Substitutions in an antibody Fv against the toxin RelE

The target, addiction module toxin RelE: MYKVYRTETFDRRFRKLSNEEQKQIELIEQQLKINPFVGKPLGYKFFREKKIKGKRLYYLVYENIVLVLLVGLSDKKDQQATINLIKNRIPEYYDAVKKAIKED

The starting Fv: VH: EVQLVQSGAEVKKPGSSVKVSCKASGYTFTTYGINWVRQAPGQGLEWMGEIIPLFDFTFYAQKFQGRVTITADKSTSTAYMELSSLRSEDTAVYYCARTPISSEKFGVLDYWGQGTTVTVSS VL: DIQMTQSPSSLSASVGDRVTITCRISENIYDELAWYQQKPGKAPKLLIYAADKLEDGVPSRFSGSGSGTDFTLTISSLQPEDFATYYCQHRYDGILTFGQGTKLEIK

Structure prediction before any mutation:
Amino acid sequence: MYKVYRTETFDRRFRKLSNEEQKQIELIEQQLKINPFVGKPLGYKFFREKKIKGKRLYYLVYENIVLVLLVGLSDKKDQQATINLIKNRIPEYYDAVKKAIKED
Amino acid sequence: EVQLVQSGAEVKKPGSSVKVSCKASGYTFTTYGINWVRQAPGQGLEWMGEIIPLFDFTFYAQKFQGRVTITADKSTSTAYMELSSLRSEDTAVYYCARTPISSEKFGVLDYWGQGTTVTVSS
Amino acid sequence: DIQMTQSPSSLSASVGDRVTITCRISENIYDELAWYQQKPGKAPKLLIYAADKLEDGVPSRFSGSGSGTDFTLTISSLQPEDFATYYCQHRYDGILTFGQGTKLEIK
Repeated sequence: MYKVYRTETFDRRFRKLSNEEQKQIELIEQQLKINPFVGKPLGYKFFREKKIKGKRLYYLVYENIVLVLLVGLSDKKDQQATINLIKNRIPEYYDAVKKAIKED
Repeated sequence: EVQLVQSGAEVKKPGSSVKVSCKASGYTFTTYGINWVRQAPGQGLEWMGEIIPLFDFTFYAQKFQGRVTITADKSTSTAYMELSSLRSEDTAVYYCARTPISSEKFGVLDYWGQGTTVTVSS
Repeated sequence: DIQMTQSPSSLSASVGDRVTITCRISENIYDELAWYQQKPGKAPKLLIYAADKLEDGVPSRFSGSGSGTDFTLTISSLQPEDFATYYCQHRYDGILTFGQGTKLEIK
């Protein structure tokens, strides 16, 4: 099973979502523990999106360490900008993942 | 200055294997993918596979699955592509090419090696 | 399976002409399309990345446009050195695919 973590930025966004949206994301997290490749790929196999009510959830899959990192949410109009932001931060996300493993 | 320098031309018999090297310099080797792309005479570009050394991820085109092995040596900043069970149809120029895994150039081939001609003949 | 169609397969034009080459993808790939130029006997060269961004050192007569499924490479005023074959490229689920190529002949 994959461990599913959130970035600090993602978790702050999550806490401000409606209860319904939070439940949808929690269901997705359980799904990703079993099969992280259920989302649509965004170029590479390791960068993926899932549709939730009116929004897109973005995540990274680190097969080498059996870990998923939730990195972003966007509305429909902000999809490309959010995707581009994530692409520019992939080294920082990997550093965060390595730190999270040490704490675990 | 980014450079990808490939090993020299090879002449091979059918049924044998070839291993082409690609030595990278001028950048942090582990944080970029190395792709292998071939081109048969008069034909288009054909992607074979990729290695991303940072994650130790490899990807192969389905056509080459089982015949191609792509590896990297981080200590020498060198990637290798080995193609087995060679046939005359494998006669081509083989290129290595670098992919950023971060930036707006995510997933593209921004620097290419000079190419290695492999000729398969009896 | 992702289908990619590049057209035309070949094209003749005169110096100074405006030339367009198209690439159509069967899935929405956002802006994740690149264009390459290859001259005979040489490795391909990146022209355009992220659909419309010009690689450093590429002349400004080259431009890219499109998003989603339909993409275009434009050469606004064709020069003699633009004789080459052009390829679009995308990546989906880790698999990299090139278009079939467009051979551009001058004259």

The site centers on the target's K40–E49 stretch, mostly loop, with Y62 and helical residues from Q79 to Y94 alongside. The heavy chain surrounds target Y44 and reaches F46, Y62 and Y94, while the light chain follows K40–G43 and makes polar contacts with R48, E49, Q79, Q80 and K87. Numbering is sequential along each chain, and residues not marked heavy or light are the target's. All structures and outcomes here come from computation, and no assay stands behind them.

In simulations, heavy F106Y with light Y30F/Y92D binds far less favorably than the starting design, our current lead. Heavy F106 sits among Y44, F47, K87 and I90, light Y30 hydrogen-bonds to E49 and Q79, and light Y92 rests against P41. The variant adds a hydroxyl to the first ring, strips one from the second and swaps the third for a charge. It has no reliable placement, and we cannot apportion blame.

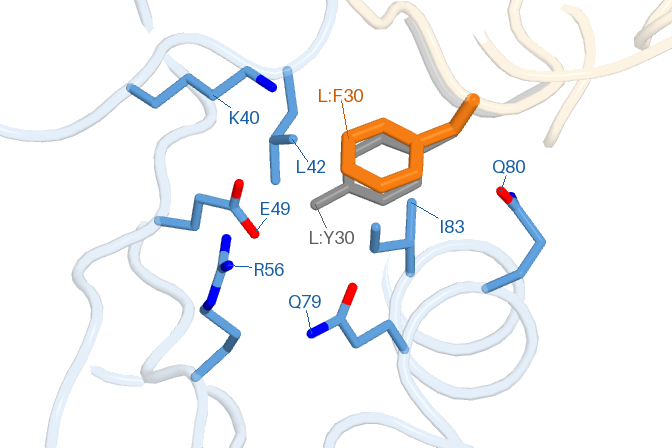
Light Y30F near target E49, Q79 and I83, laid onto the lead's pose, with the old side chain gray, the new one orange and target residues blue. Each close-up shows one of several predicted models, with close polar atoms joined by dashes; only those that persist from model to model count as bonds in the text.

Heavy F55I gives a predicted affinity that is severely compromised. The phenylalanine nestles against F46, Y62 and Y94, and with isoleucine the complex is no longer well defined. A shorter, branched side chain probably cannot span this aromatic patch.

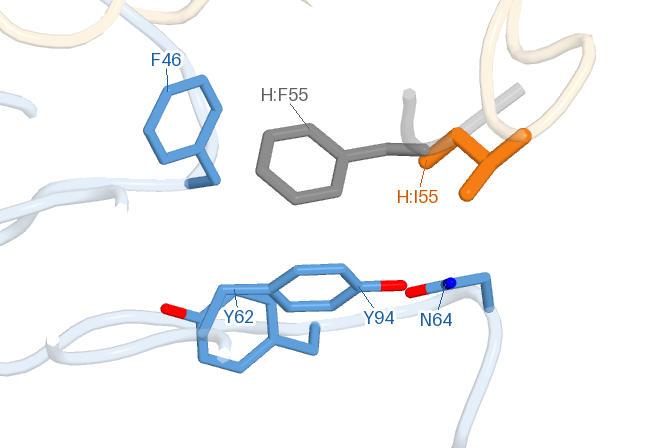
Heavy F55I, laid onto the lead's pose, near target F46, Y62 and Y94.

Should the binder carry heavy F57W with light Y30R/E32L/D93N, its affinity is expected to fall steeply. Tryptophan enlarges a ring lying against F46, Y62 and N64, arginine displaces the light Y30 ring, and light E32 and D93 give up the charges that pair with K87 and R48. No dependable structure emerges to separate these effects.

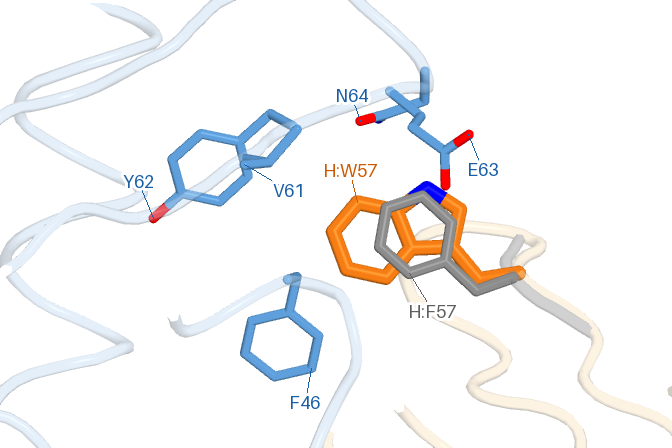
Heavy F57W, laid onto the lead's pose, near target F46, Y62 and N64.

Light Y92D alone strongly disfavors modelled binding, and leaves the docking uncertain. Aspartate is a poor substitute for a ring stacked against P41, which is the likely reason. This substitution could by itself account for the first variant's result.

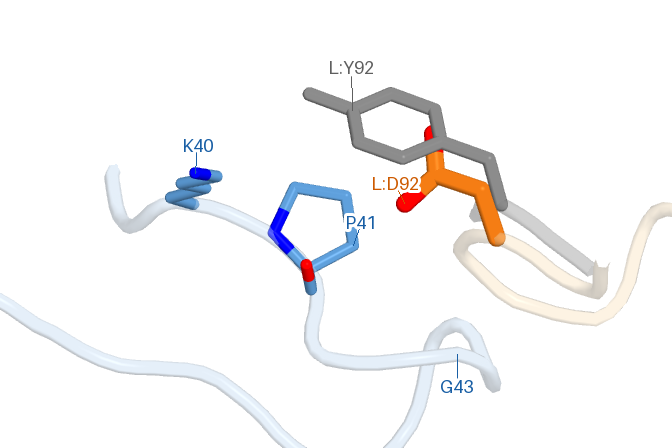
Light Y92D, laid onto the lead's pose, near target K40, P41 and G43.

The light R91N variant is computed to bind much less favorably than the current lead. Arginine lies along G43 and Y44, while the asparagine variant has no trustworthy placement. I suspect it lacks the reach, though the lost charge may also matter.

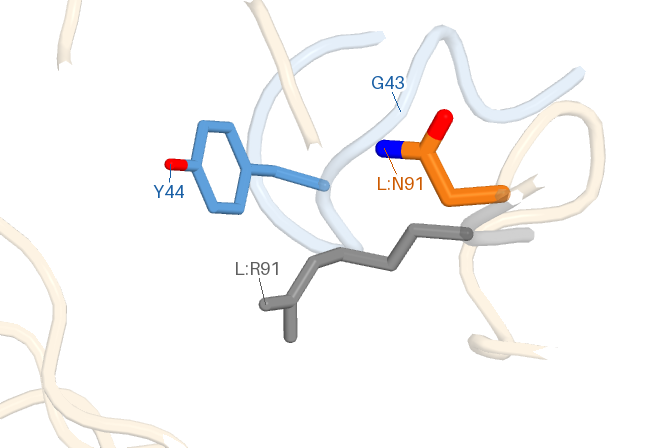
Light R91N beside target G43 and Y44.

With heavy L54Y/F55I and light R91K/D93Y, predicted affinity is badly compromised. Heavy L54 grows bulkier beside Y94, light 91 stays basic, and light D93 loses the carboxylate that meets R48. The complex is unresolved, and since heavy F55I was so costly alone, we learn little about the others.

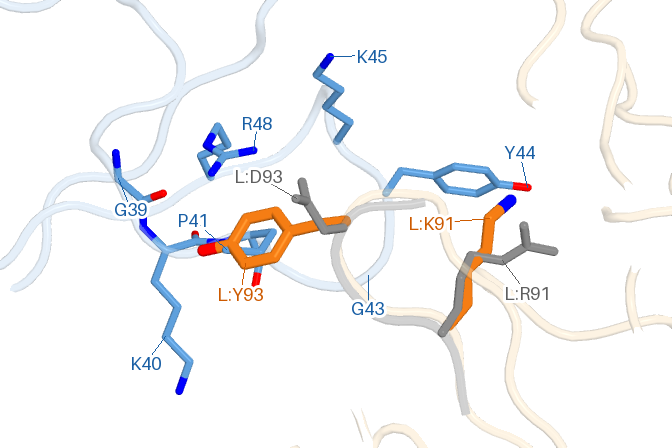
Light R91K/D93Y, laid onto the lead's pose, near target P41, G43, Y44 and R48.

Give the binder heavy S103G and its affinity is expected to rise. The serine, in CDR-H3, only grazes K87 and N88, whereas glycine makes a backbone-to-backbone hydrogen bond with K87. Shedding the side chain may let the loop settle against the helix. This becomes the current lead.

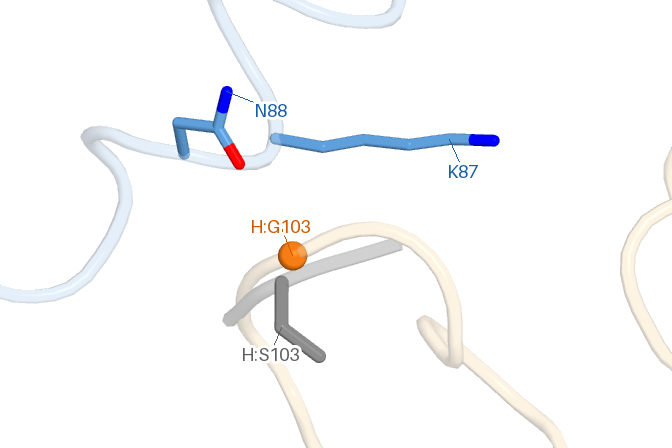
Heavy S103G beside target K87 and N88.

Heavy E50T/L54M/F55Q/E104N strongly disfavors predicted binding. It removes the glutamate that hydrogen-bonds to Y44, alters the contact with Y94, puts an amide into the aromatic patch and neutralizes a marginal residue near N88. Without a credible structure, losing the heavy F55 ring is only the likeliest suspect.

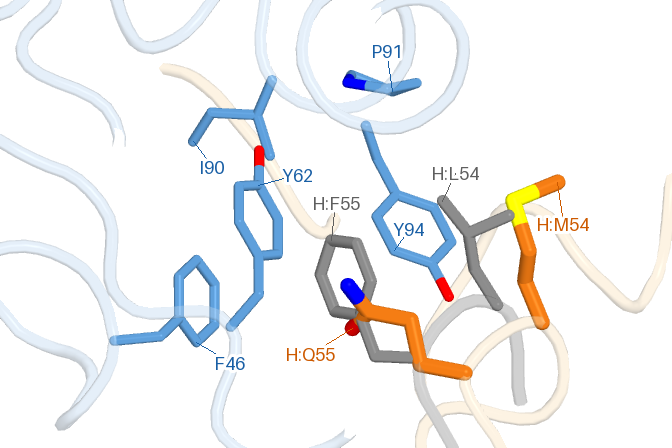
Heavy L54M/F55Q, laid onto the lead's pose, near target F46, Y62 and Y94.

In simulations, heavy G107I binds about as favorably as the current lead. Glycine scarcely reaches Y44, and isoleucine adds a contact with G43, but heavy S102 loses its hydrogen bond to the K87 backbone. Gain and loss may cancel, and the lead stays.

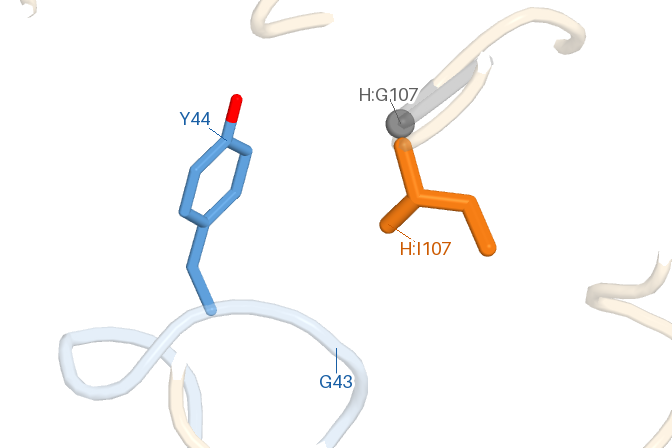
Heavy G107I beside target G43 and Y44.

Light E32L/R91K/G94S gives a greatly improved predicted affinity. Serine keeps the glycine's backbone bond to G43, adds a hydrogen bond to the K45 backbone and leans on Y44. Lysine preserves arginine's contacts with G43 and Y44. Leucine gives up the K87 salt bridge for only glancing contacts, and the heavy S102 bond to K87 also goes. The serine is the most appealing explanation, but it is not isolated. All three substitutions enter the current lead.

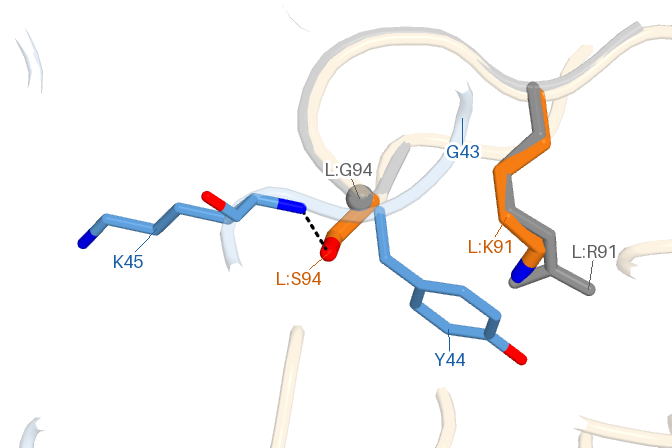
Light R91K/G94S beside target G43, Y44 and K45.

Should the binder also carry heavy F57E/T99A/E104D/G107I, its affinity is expected to rise. Isoleucine now meets both G43 and Y44, where glycine had no steady contact, while the alanine and aspartate remain peripheral. Heavy E50 and F59 leave Y44, heavy F59 moves onto K45, and the backbones of heavy P100 and light D31 bond to Y44 and Q80, respectively. Oddly, heavy F57E trades packing against F46 and N64 for a like charge near E63, so its contacts explain none of the gain. The whole set is carried forward as the current lead.

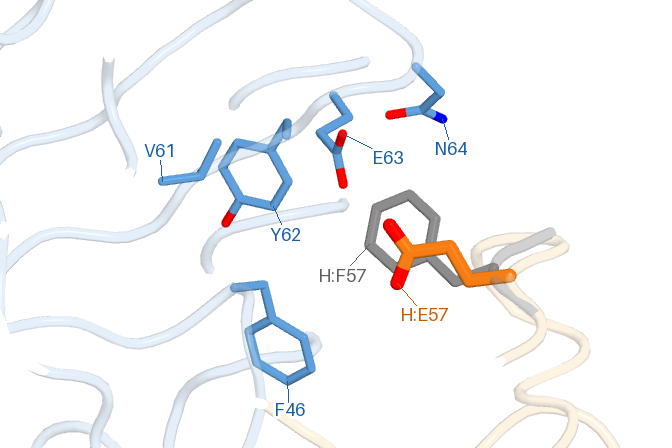
Heavy F57E near target F46, E63 and N64.

The reversion heavy G103S disfavors modelled binding. Serine keeps the backbone bond to K87 here, so that bond alone cannot explain glycine's advantage. Heavy E50 and light K91 gain hydrogen bonds to Y44, but the new backbone bonds from heavy P100 and light D31 disappear, suggesting a shift in how the loops sit.

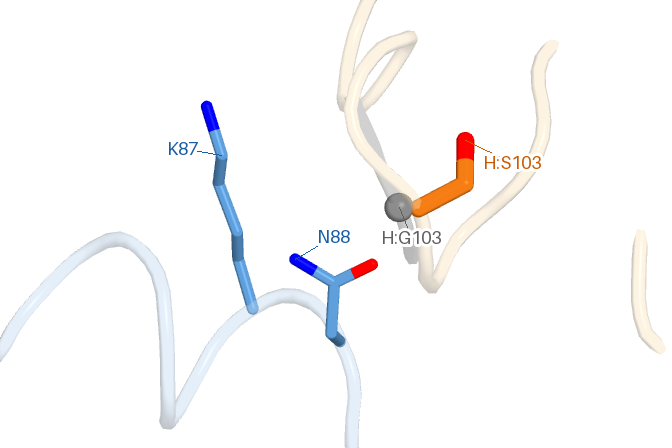
Heavy G103S beside target K87 and N88.

The heavy I101Y variant is computed to bind far less favorably than the current lead. Isoleucine lies snugly against Y44, and with tyrosine the docking becomes unreliable. The larger ring probably crowds an already well enclosed residue.

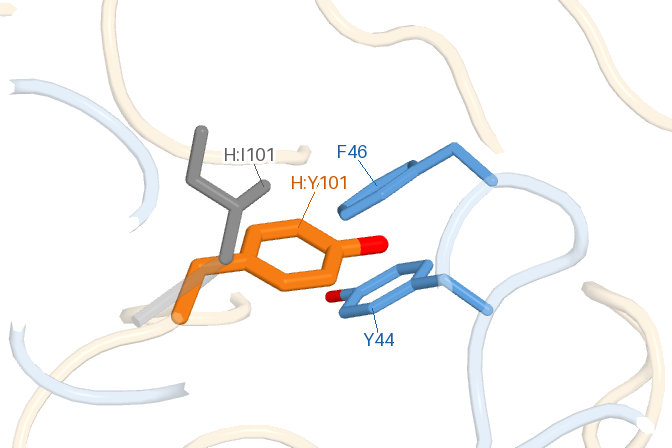
Heavy I101Y, laid onto the lead's pose, near target Y44 and F46.

With heavy F106V, predicted affinity is compromised. Valine still touches Y44 and K87 but no longer reaches F47 or I90. Heavy E50 and light K91 again bond to Y44, apparently without making up for the underfilled pocket.

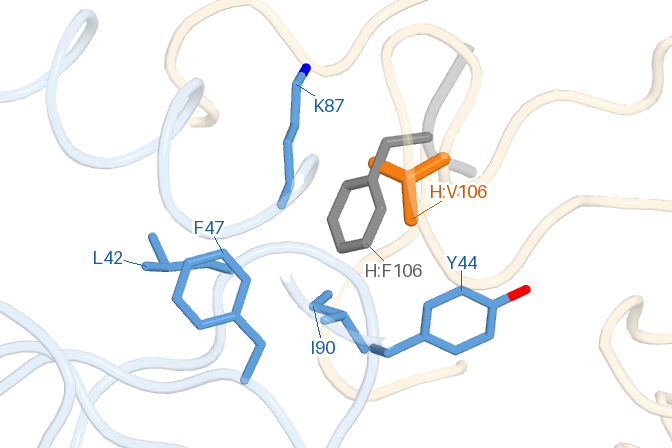
Heavy F106V among target Y44, F47, K87 and I90.

Give the binder heavy I101L with light Y30D/Y92F and its affinity is expected to drop sharply. Leucine still contacts Y44, and phenylalanine keeps P41 while losing K40. Aspartate finds a salt bridge with K40 but abandons the tyrosine's packing against L42 and I83 and its hydrogen bonds to E49, R56 and Q79. Heavy F59, P100 and G103 lose interactions too. Light Y30D looks the most damaging, though it is not tested alone.

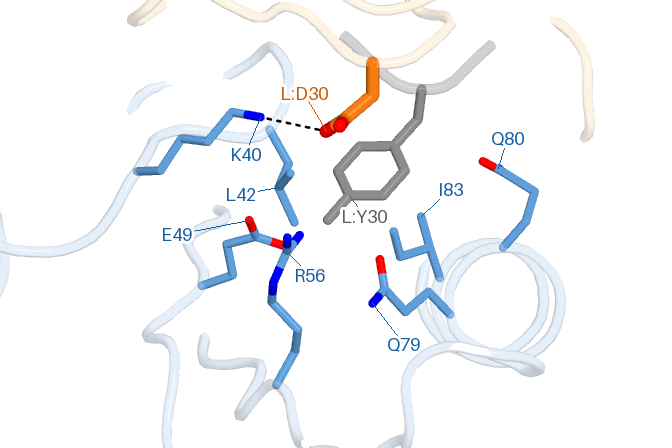
Light Y30D near target K40, L42, E49, R56, Q79 and I83.

Heavy G103Y strongly disfavors predicted binding. The backbone bond to K87 survives, and the only loss is the distant light Y30 bond to R56, so the contacts hardly explain so large a drop. With glycine ahead of both serine and tyrosine, I infer that this position needs compactness or backbone freedom.

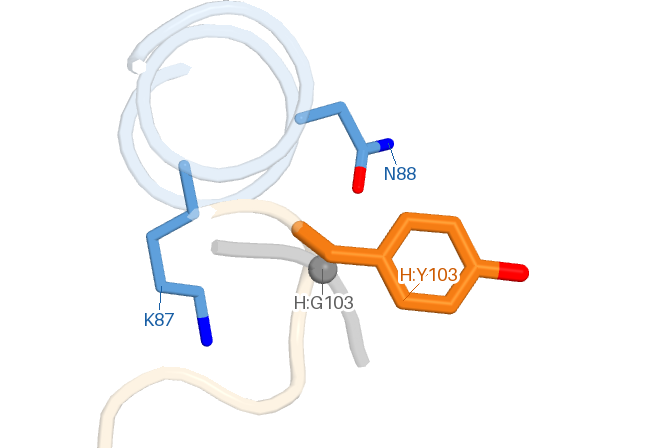
Heavy G103Y beside target K87 and N88.

The best design carries heavy F57E/T99A/S103G/E104D/G107I and light E32L/R91K/G94S. Its interface is confidently modelled, and it is predicted to bind far better than the start.

Its sequence: VH: EVQLVQSGAEVKKPGSSVKVSCKASGYTFTTYGINWVRQAPGQGLEWMGEIIPLFDETFYAQKFQGRVTITADKSTSTAYMELSSLRSEDTAVYYCARAPISGDKFIVLDYWGQGTTVTVSS VL: DIQMTQSPSSLSASVGDRVTITCRISENIYDLLAWYQQKPGKAPKLLIYAADKLEDGVPSRFSGSGSGTDFTLTISSLQPEDFATYYCQHKYDSILTFGQGTKLEIK

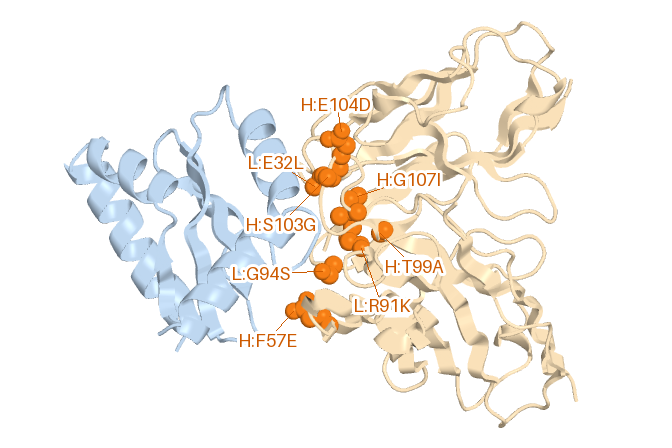
The final complex, with the target pale blue, the binder pale orange and side chains that differ from the start as orange spheres.

For RelE, the predictions favor a close grip on the P41–K45 loop, braced by aromatic side chains. They favor phenylalanine at heavy 55 against F46, Y62 and Y94, phenylalanine at heavy 106 reaching F47 and I90, an aliphatic residue at heavy 101 against Y44, and glycine at heavy 103 beside K87. In the light chain they favor a ring at 92 over P41 and a long basic residue at 91. Light Y30, D93 and S94 look worth keeping for their polar contacts, though that evidence comes only from combined substitutions. The light E32 salt bridge and heavy F57 ring appear dispensable in the combinations that replaced them. What to avoid, on these predictions, is shrinking the anchoring rings, shortening light 91 to asparagine, or adding bulk at heavy 101 and 103.